User: The target is bacterial CTP synthase.

Target sequence: MDEMKINSKFLRNLIAKFVKREVKKKTGYEMDIQLNEFTATVTDGTTHVHLNVDAELGKDELTKLLAAIGL

Starting binder: DNKIRIKVNADAYLSYSTKELLKKAFNELEEGKDDKDTRILLKIFKKAAKSKSKKGKKLAIAIAAGVYALTEVMLKIANQ

Co-folded model of the target and the binder:
């Protein structure tokens, strides 16, 4: 079992920017994403990933999210 | 300010072999190479994936896992 981390803030930011673009393409929602922590552990055909992320949403997007969860 | 800030602490489980995860990540990054930052990430990923060192290969896996896991988590948050 190997634990893998991404310790470079520059690299975490590149990943976050890519994901922001993917989310916008697939959902239309614009989210600012900051990947604070990333850990991956690989075992027999399964990769377990732990993420600590700060996300920032415009109030329009938050209104849609709150409506979706019944608030 | 017109923005709301959300903190996310999440676990994701990817049922892909390491080889398949690397292949999928390469395809996703290549598809997005019209973006300058994506091109930089793709270069780093390729160099790591071709590395003979264990550390380089681990980095390639970490990048691939990060791309897929973070996308899945954020898509769940974004969906209505």
């Amino acid at each position: 079992m190997d634990e893998m981390k991404i310790n470079s803030k520059f690299l975490r930011n590149l990943i976050a920017k890519f994901v922001k673009r993917e989310v916008k393409k697939k959902t239309g929602y614009e989210m600012d994403i900051q990947l604070n922590e990333f850990t991956a552990t690989v075992t027999d055909g399964t990769t377990h990933v732990h993420l600590n992320v700060d996300a920032e949403l415009g109030k329009d997007e938050l209104t849609k999210l709150l409506a979706a969860i019944g608030l | 300010d017109n923005k709301i800030r959300i903190k996310v602490n999440a676990d994701a489980y990817l049922s892909y072999s390491t080889k398949e995860l690397l292949k999928k990540a390469f395809n996703e990054l290549e598809e997005g190479k019209d973006d300058k930052d994506t091109r930089i990430l793709l270069k780093i990923f390729k160099k790591a994936a071709k590395s003979k060192s264990k550390k380089g290969k681990k980095l390639a896996i970490a990048i691939a896992a990060g791309v897929y896991a973070l996308t899945e988590v954020m898509l769940k948050i974004a969906n209505q």

Reply: All structures and binding outcomes here are computed predictions, not measurements.

User: True or false: L to Y at position 29 of the binder, with T to N at position 71, strengthens binding.

Reply: False; predicted binding gets weaker. Binder Y29 rests against target F18, as the leucine does. Binder T71 only grazes target V19 and E22, while N71 sits against V19. A polar amide may suit that nonpolar neighbour poorly, but either replacement could be responsible. The starting binder remains the working design.

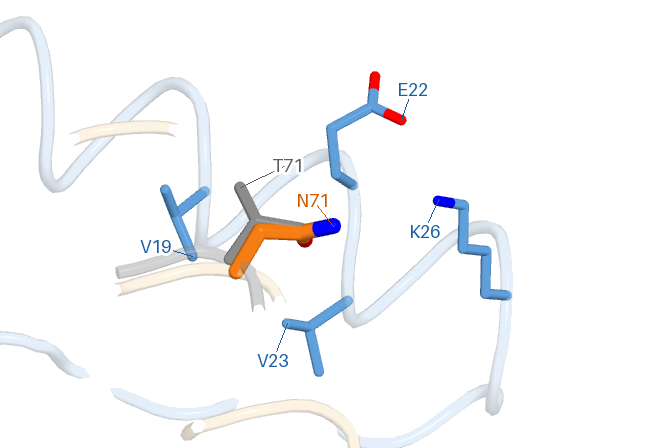
T to N at position 71, with the old side chain gray, the new one orange, and target V19, E22, V23 and K26 blue. The close-ups each come from a single predicted structure, whose polar contacts are dashed; a bond that most other predictions lack is treated as absent in the text.

User: How does S to N at position 15 affect recognition of the target?

Reply: Predicted recognition looks essentially the same. This loop residue trades a faint contact with target G45 for a hydrogen bond to target T46, with no evident benefit. The binder keeps S15.

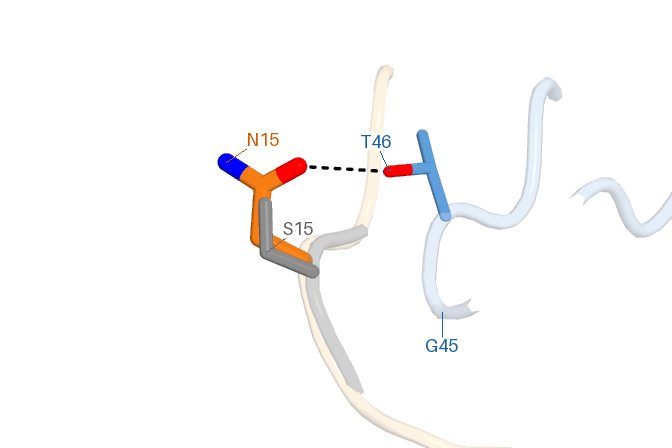
S to N at position 15, beside target G45 and T46.

User: Could K to R at position 55 weaken the interaction?

Reply: Unlikely; it is predicted to stay similar. At this site in the binder's third helix, both side chains are positive and neither holds a lasting contact with the target. K55 stays.

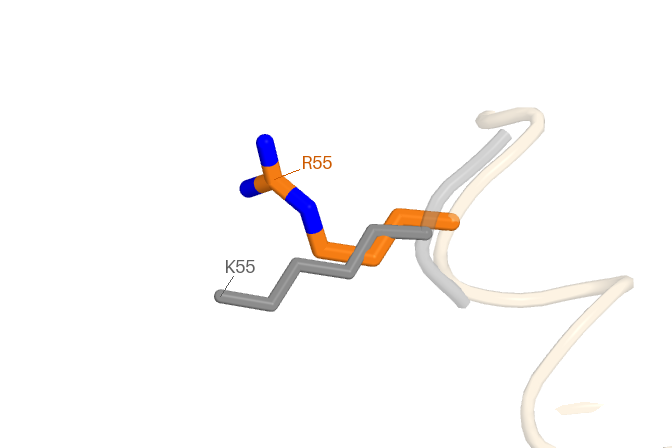
K to R at position 55, with no target residue near enough to draw.

User: What's the binding outcome of I to V at position 77?

Reply: No meaningful shift is predicted. Valine is one carbon smaller but still reaches target M31 from the third helix. The working design retains I77.

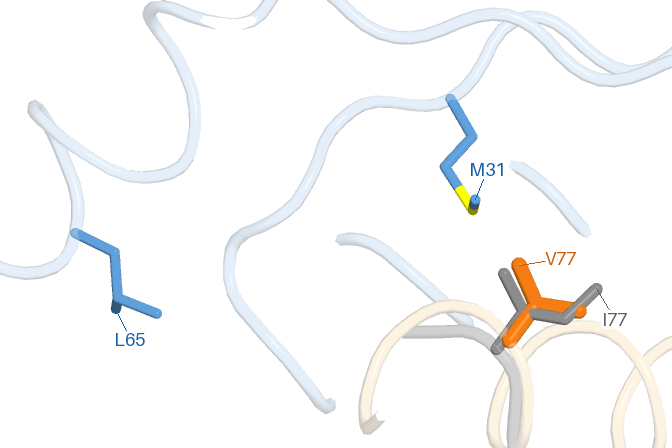
I to V at position 77, near target M31 and L65.

User: True or false: K to L at position 58 strengthens binding.

Reply: True, predicted binding improves. Binder K58, in the third helix, forms a salt bridge with target D2 and touches target M4. Leucine gives up the bridge but lies against both. Binder K54 also gains contact with D2, and binder A62 meets M4 as binder I61 lets go. A nonpolar side chain plausibly suits the methionine better. L58 joins the working design.

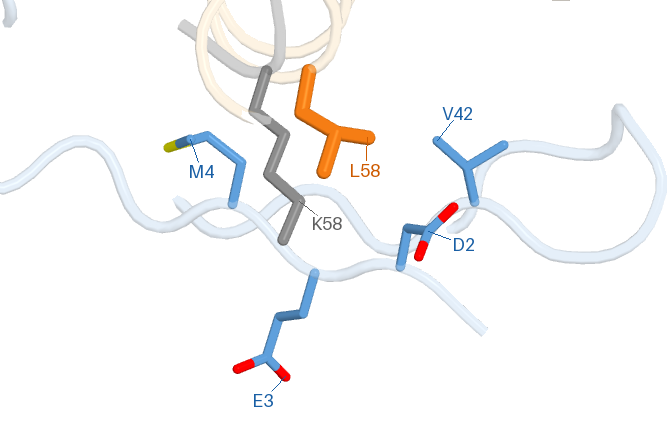
K to L at position 58, with target D2, E3, M4 and V42.

User: How does recognition respond to L to Y at position 21 together with I to K at position 63?

Reply: Predicted recognition suffers greatly. In the working design, L21 in the first helix touches target T47, and I63 in the third touches target L11. The variant cannot be placed reliably on the target, so its contacts are unknown. Burying a charge beside L11 could be costly, though the bulkier tyrosine may also matter. Neither is kept.

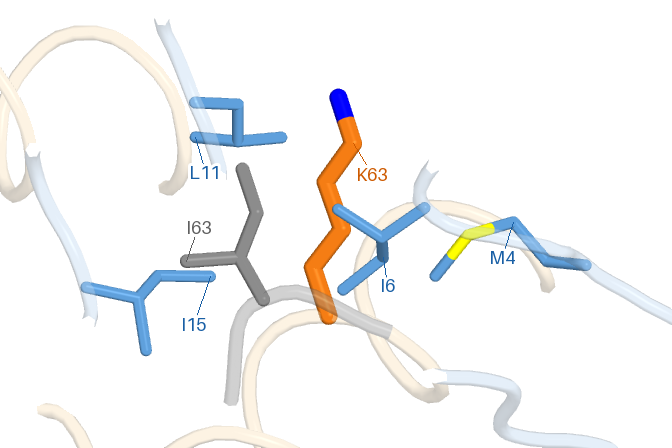
I to K at position 63, with target M4, I6, L11 and I15.

User: Could L to Q at position 75 weaken the interaction?

Reply: Yes, it is predicted to weaken it. Binder L75, in the third helix, lies against target V23 and K26. Glutamine keeps only K26, and binder M74 loses target V53. Leucine's particular fit against the nonpolar valine seems useful, and L75 stays.

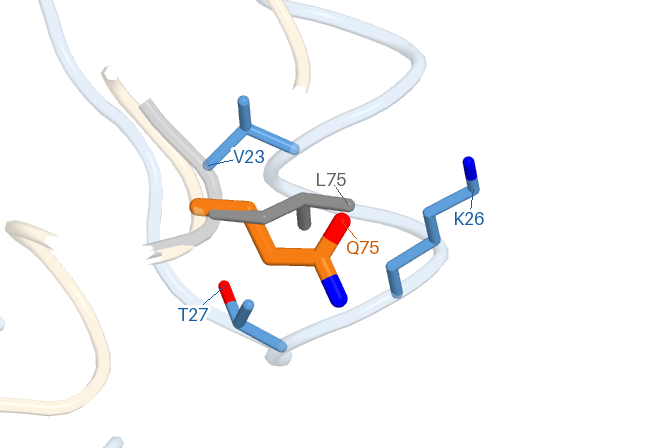
L to Q at position 75, near target V23, K26 and T27.

User: What's the binding outcome of L to F at position 75?

Reply: A predicted reduction. Phenylalanine touches target V23 and K26 just as leucine does, so the contacts don't explain it. Size and shape may matter here as well as nonpolar character. The replacement is dropped.

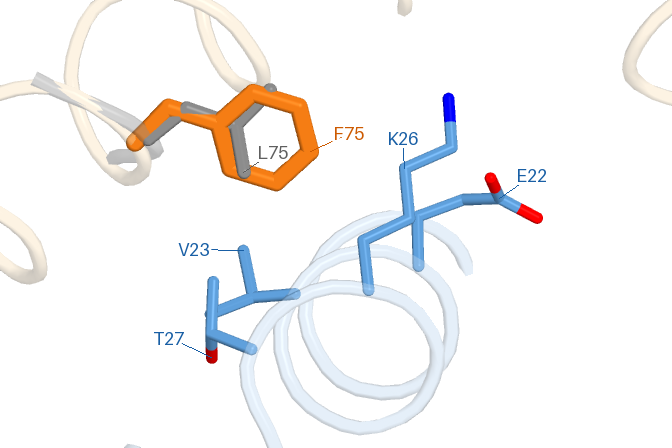
L to F at position 75, with target E22, V23, K26 and T27.

User: True or false: D to Y at position 35 strengthens binding.

Reply: False; predicted binding is essentially unchanged. This loop residue still touches target R21, but its salt bridge disappears, as does that of binder D34. Binder D37 pairs with R21 instead, which may compensate. The working design keeps D35.

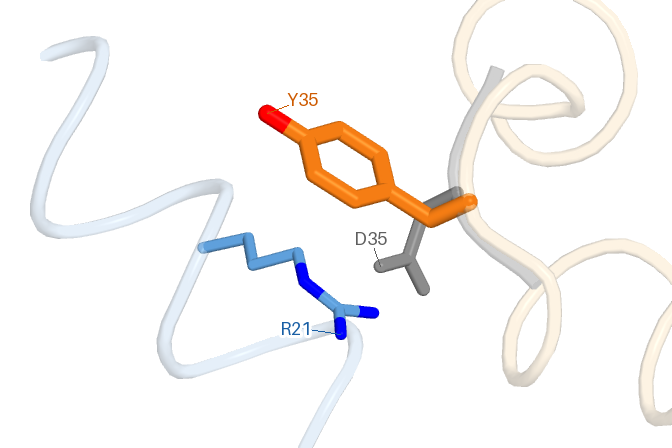
D to Y at position 35, beside target R21.

User: What happens to recognition with L to R at position 41 and V to T at position 73?

Reply: It suffers badly in the prediction. Binder L41, in the second helix, nestles against target L14 and I15. Arginine meets target L14, K17 and F18, bringing its positive charge close to the lysine's. Binder position 73 only skims target L51 either way. Charge in a nonpolar patch is the likelier cause, though this trial doesn't isolate it. Both are discarded.

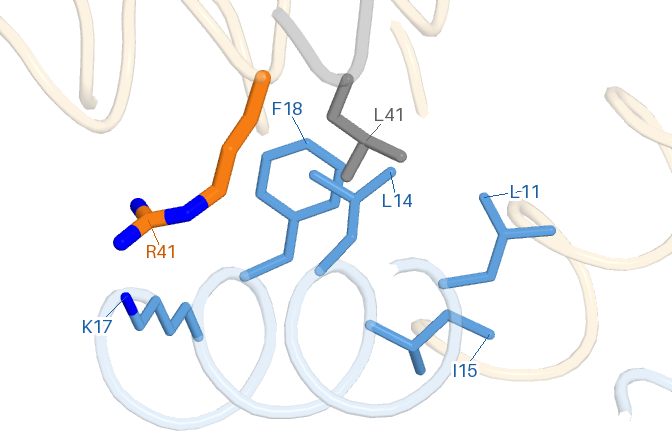
L to R at position 41, with target L11, L14, I15, K17 and F18.

User: Could L to E at position 14 weaken the interaction?

Reply: Yes, a large weakening is predicted. This residue of the binder's strand keeps its backbone hydrogen bond to target T47, but glutamate loses leucine's packing against target T47 and V49. Backbone pairing alone appears insufficient, and a carboxylate is a poor cover for those side chains. The binder keeps its leucine.

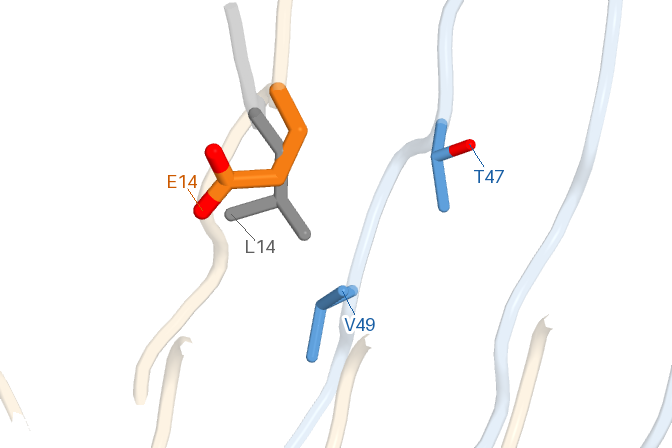
L to E at position 14, beside target T47 and V49.

User: What's the binding outcome of I to L at position 6 plus L to Y at position 70?

Reply: A large predicted reduction. On the binder's strand, position 6 keeps its backbone bond to target A55 and adds contact with target L57. In the third helix, binder L70 touches target V19, L35 and V53, and tyrosine adds target I15, A16 and I33. The extra contacts may reflect a large, polar-tipped ring crowding a nonpolar pocket, but the two effects can't be separated. Neither replacement is adopted.

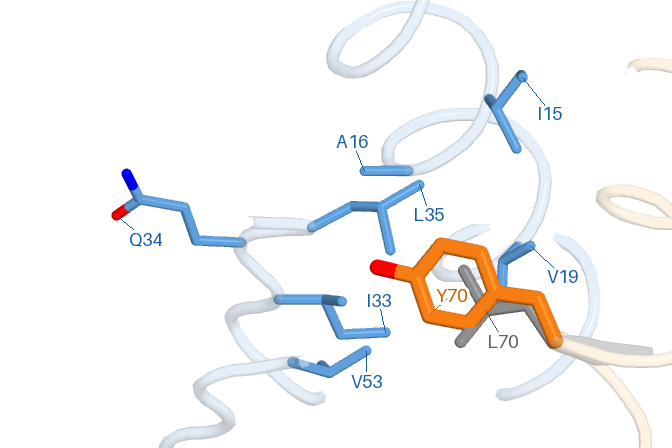
L to Y at position 70, among target I15, A16, V19, I33, L35 and V53.

User: True or false: E to I at position 31 strengthens binding.

Reply: False; modelled binding is about the same. From the first helix, either side chain only brushes target K25, which suggests a peripheral site. Binder E31 stays.

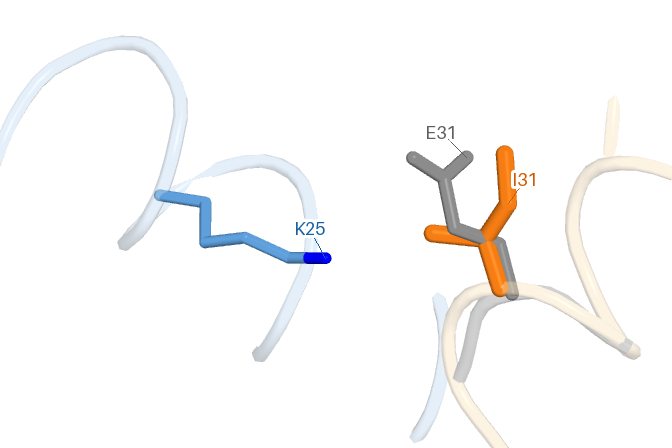
E to I at position 31, near target K25.

User: How does L to E at position 75 affect recognition?

Reply: Predicted recognition suffers. Glutamate keeps leucine's contact with target K26 without forming a salt bridge, and loses target V23. Binder I77 also loses target M31. With glutamine and phenylalanine faring worse too, this site seems to prefer leucine's combination of shape and hydrophobicity, so L75 remains.

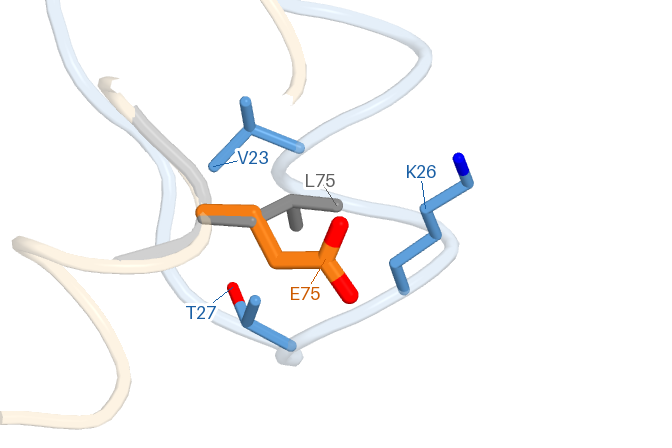
L to E at position 75, with target V23, K26 and T27.

User: Could A to L at position 10, with A to H at position 12, weaken the interaction?

Reply: Unlikely; it is expected to stay similar. These strand positions keep their backbone bonds to target L51 and V49, respectively. Binder L10 also touches L51, as the alanine does, and adds a hydrogen bond to target H50 involving the backbone. The larger pair seems tolerated, but both alanines stay.

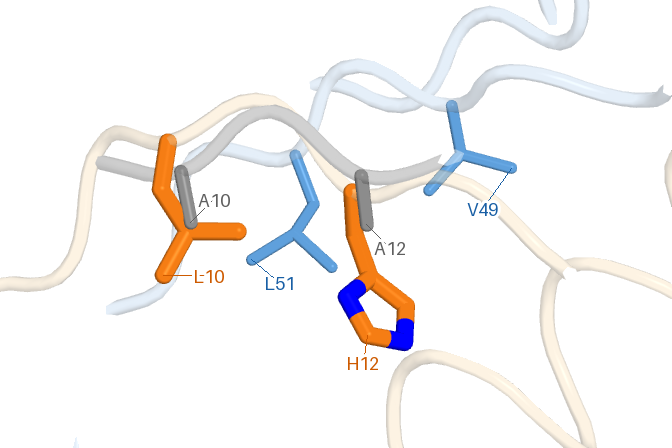
A to L at position 10 and A to H at position 12, beside target V49 and L51.

User: What's the binding outcome of I to V at position 6 plus N to D at position 9?

Reply: A predicted improvement. On the strand, binder V6 preserves the backbone bond to target A55. Binder N9 hydrogen-bonds to target H50, whereas D9 reaches target N52 as well. Binder A10 also gains a bond to H50, and binder L70 meets target I33. Aspartate may be a better acceptor for this polar patch, though neither replacement is tested alone. Both enter the working design.

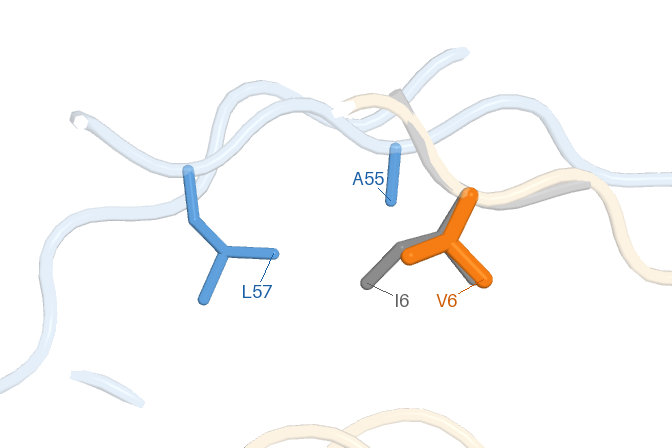
I to V at position 6, beside target A55 and L57.

User: True or false: A to V at position 12, with E to K at position 28, strengthens binding.

Reply: False; predicted binding gets weaker. Binder V12 retains the backbone bond to target V49. In the first helix, K28 still touches target F18 and turns a repulsion with target E22 into a salt bridge, but now approaches the like charge of target K26. Binder L14 loses target V49, and binder T18 loses target V42. Either replacement could contribute, and neither is kept.

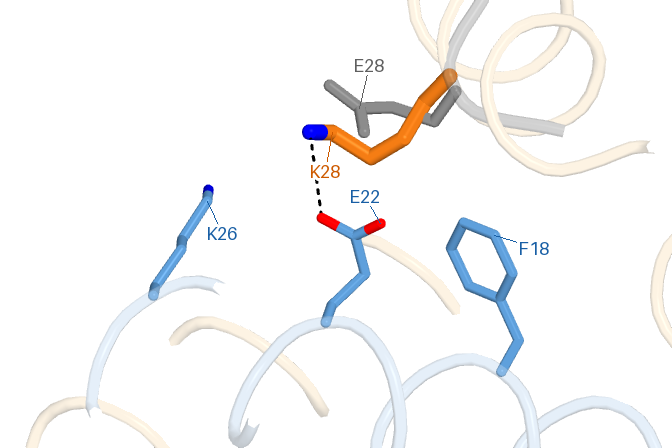
E to K at position 28, with target F18, E22 and K26.

User: What does R to M at position 5 do to recognition?

Reply: Recognition is predicted to suffer. Methionine on the binder's strand still lies against target E56 but cannot make arginine's salt bridge, which probably accounts for the decline. Binder L70 also loses target I33. The working design keeps R5.

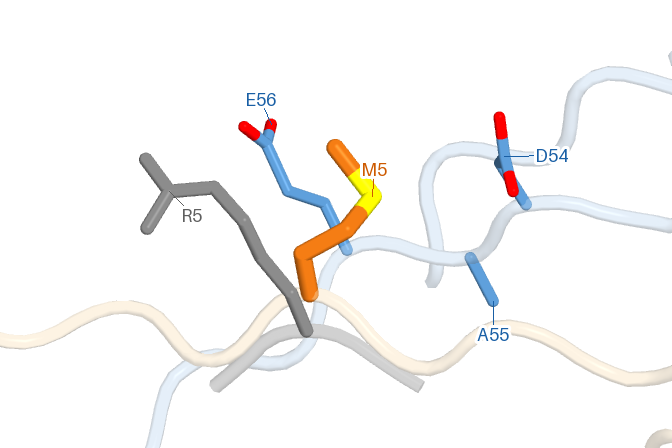
R to M at position 5, beside target D54, A55 and E56.

User: Could E to K at position 28 alone weaken the interaction?

Reply: Yes, a weaker interaction is predicted even with binder A12 unchanged. Lysine again touches target F18 and bridges to target E22 while nearing target K26. Binder T18 loses target V42, and binder L70 loses target I33. The new repulsion and lost packing may outweigh the bridge, so E28 stays.

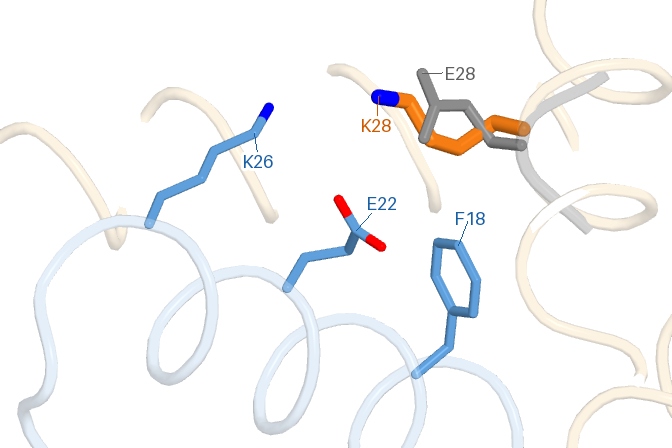
E to K at position 28, near target F18, E22 and K26.

User: Which design is best overall, and what does this target want from a binder?

Reply: The best carries K to L at position 58, I to V at position 6 and N to D at position 9. It is predicted to bind far better than the starting binder, with a confidently modelled interface.

Its sequence: DNKIRVKVDADAYLSYSTKELLKKAFNELEEGKDDKDTRILLKIFKKAAKSKSKKGKLLAIAIAAGVYALTEVMLKIANQ

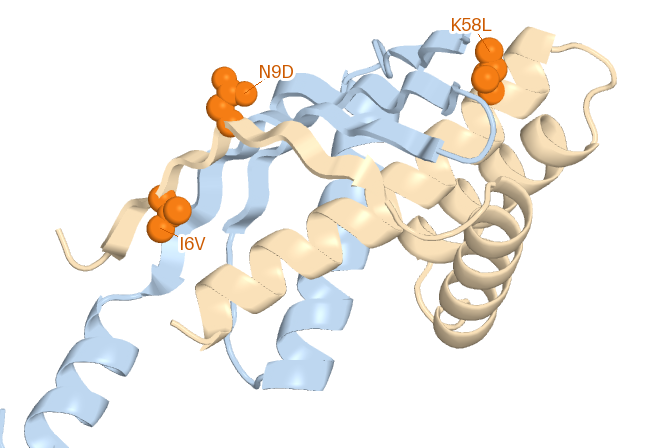
The final complex, with the target pale blue, the binder pale orange and side chains that differ from the start as orange spheres.

The predictions favor a binder strand whose backbone pairs with the target from T47 to K59. Along it, they favor a positive side chain at position 5 for target E56, a nonpolar one at 14 for target T47 and V49, and valine at 6 combined with aspartate at 9, which bonds to target H50 and N52.

On the binder's helices, they favor leucines: at 58 against target M4, at 41 against target L14 and I15, at 70 among target V19, I33, L35 and V53, and at 75 against target V23 and K26. Binder I63 covers target L11, though the evidence for positions 41, 63 and 70 comes only from paired replacements.

They disfavor charge on these nonpolar patches, aromatic rings at binder position 75 and possibly 70, and lysine at 28, where gaining a salt bridge also means facing a like charge.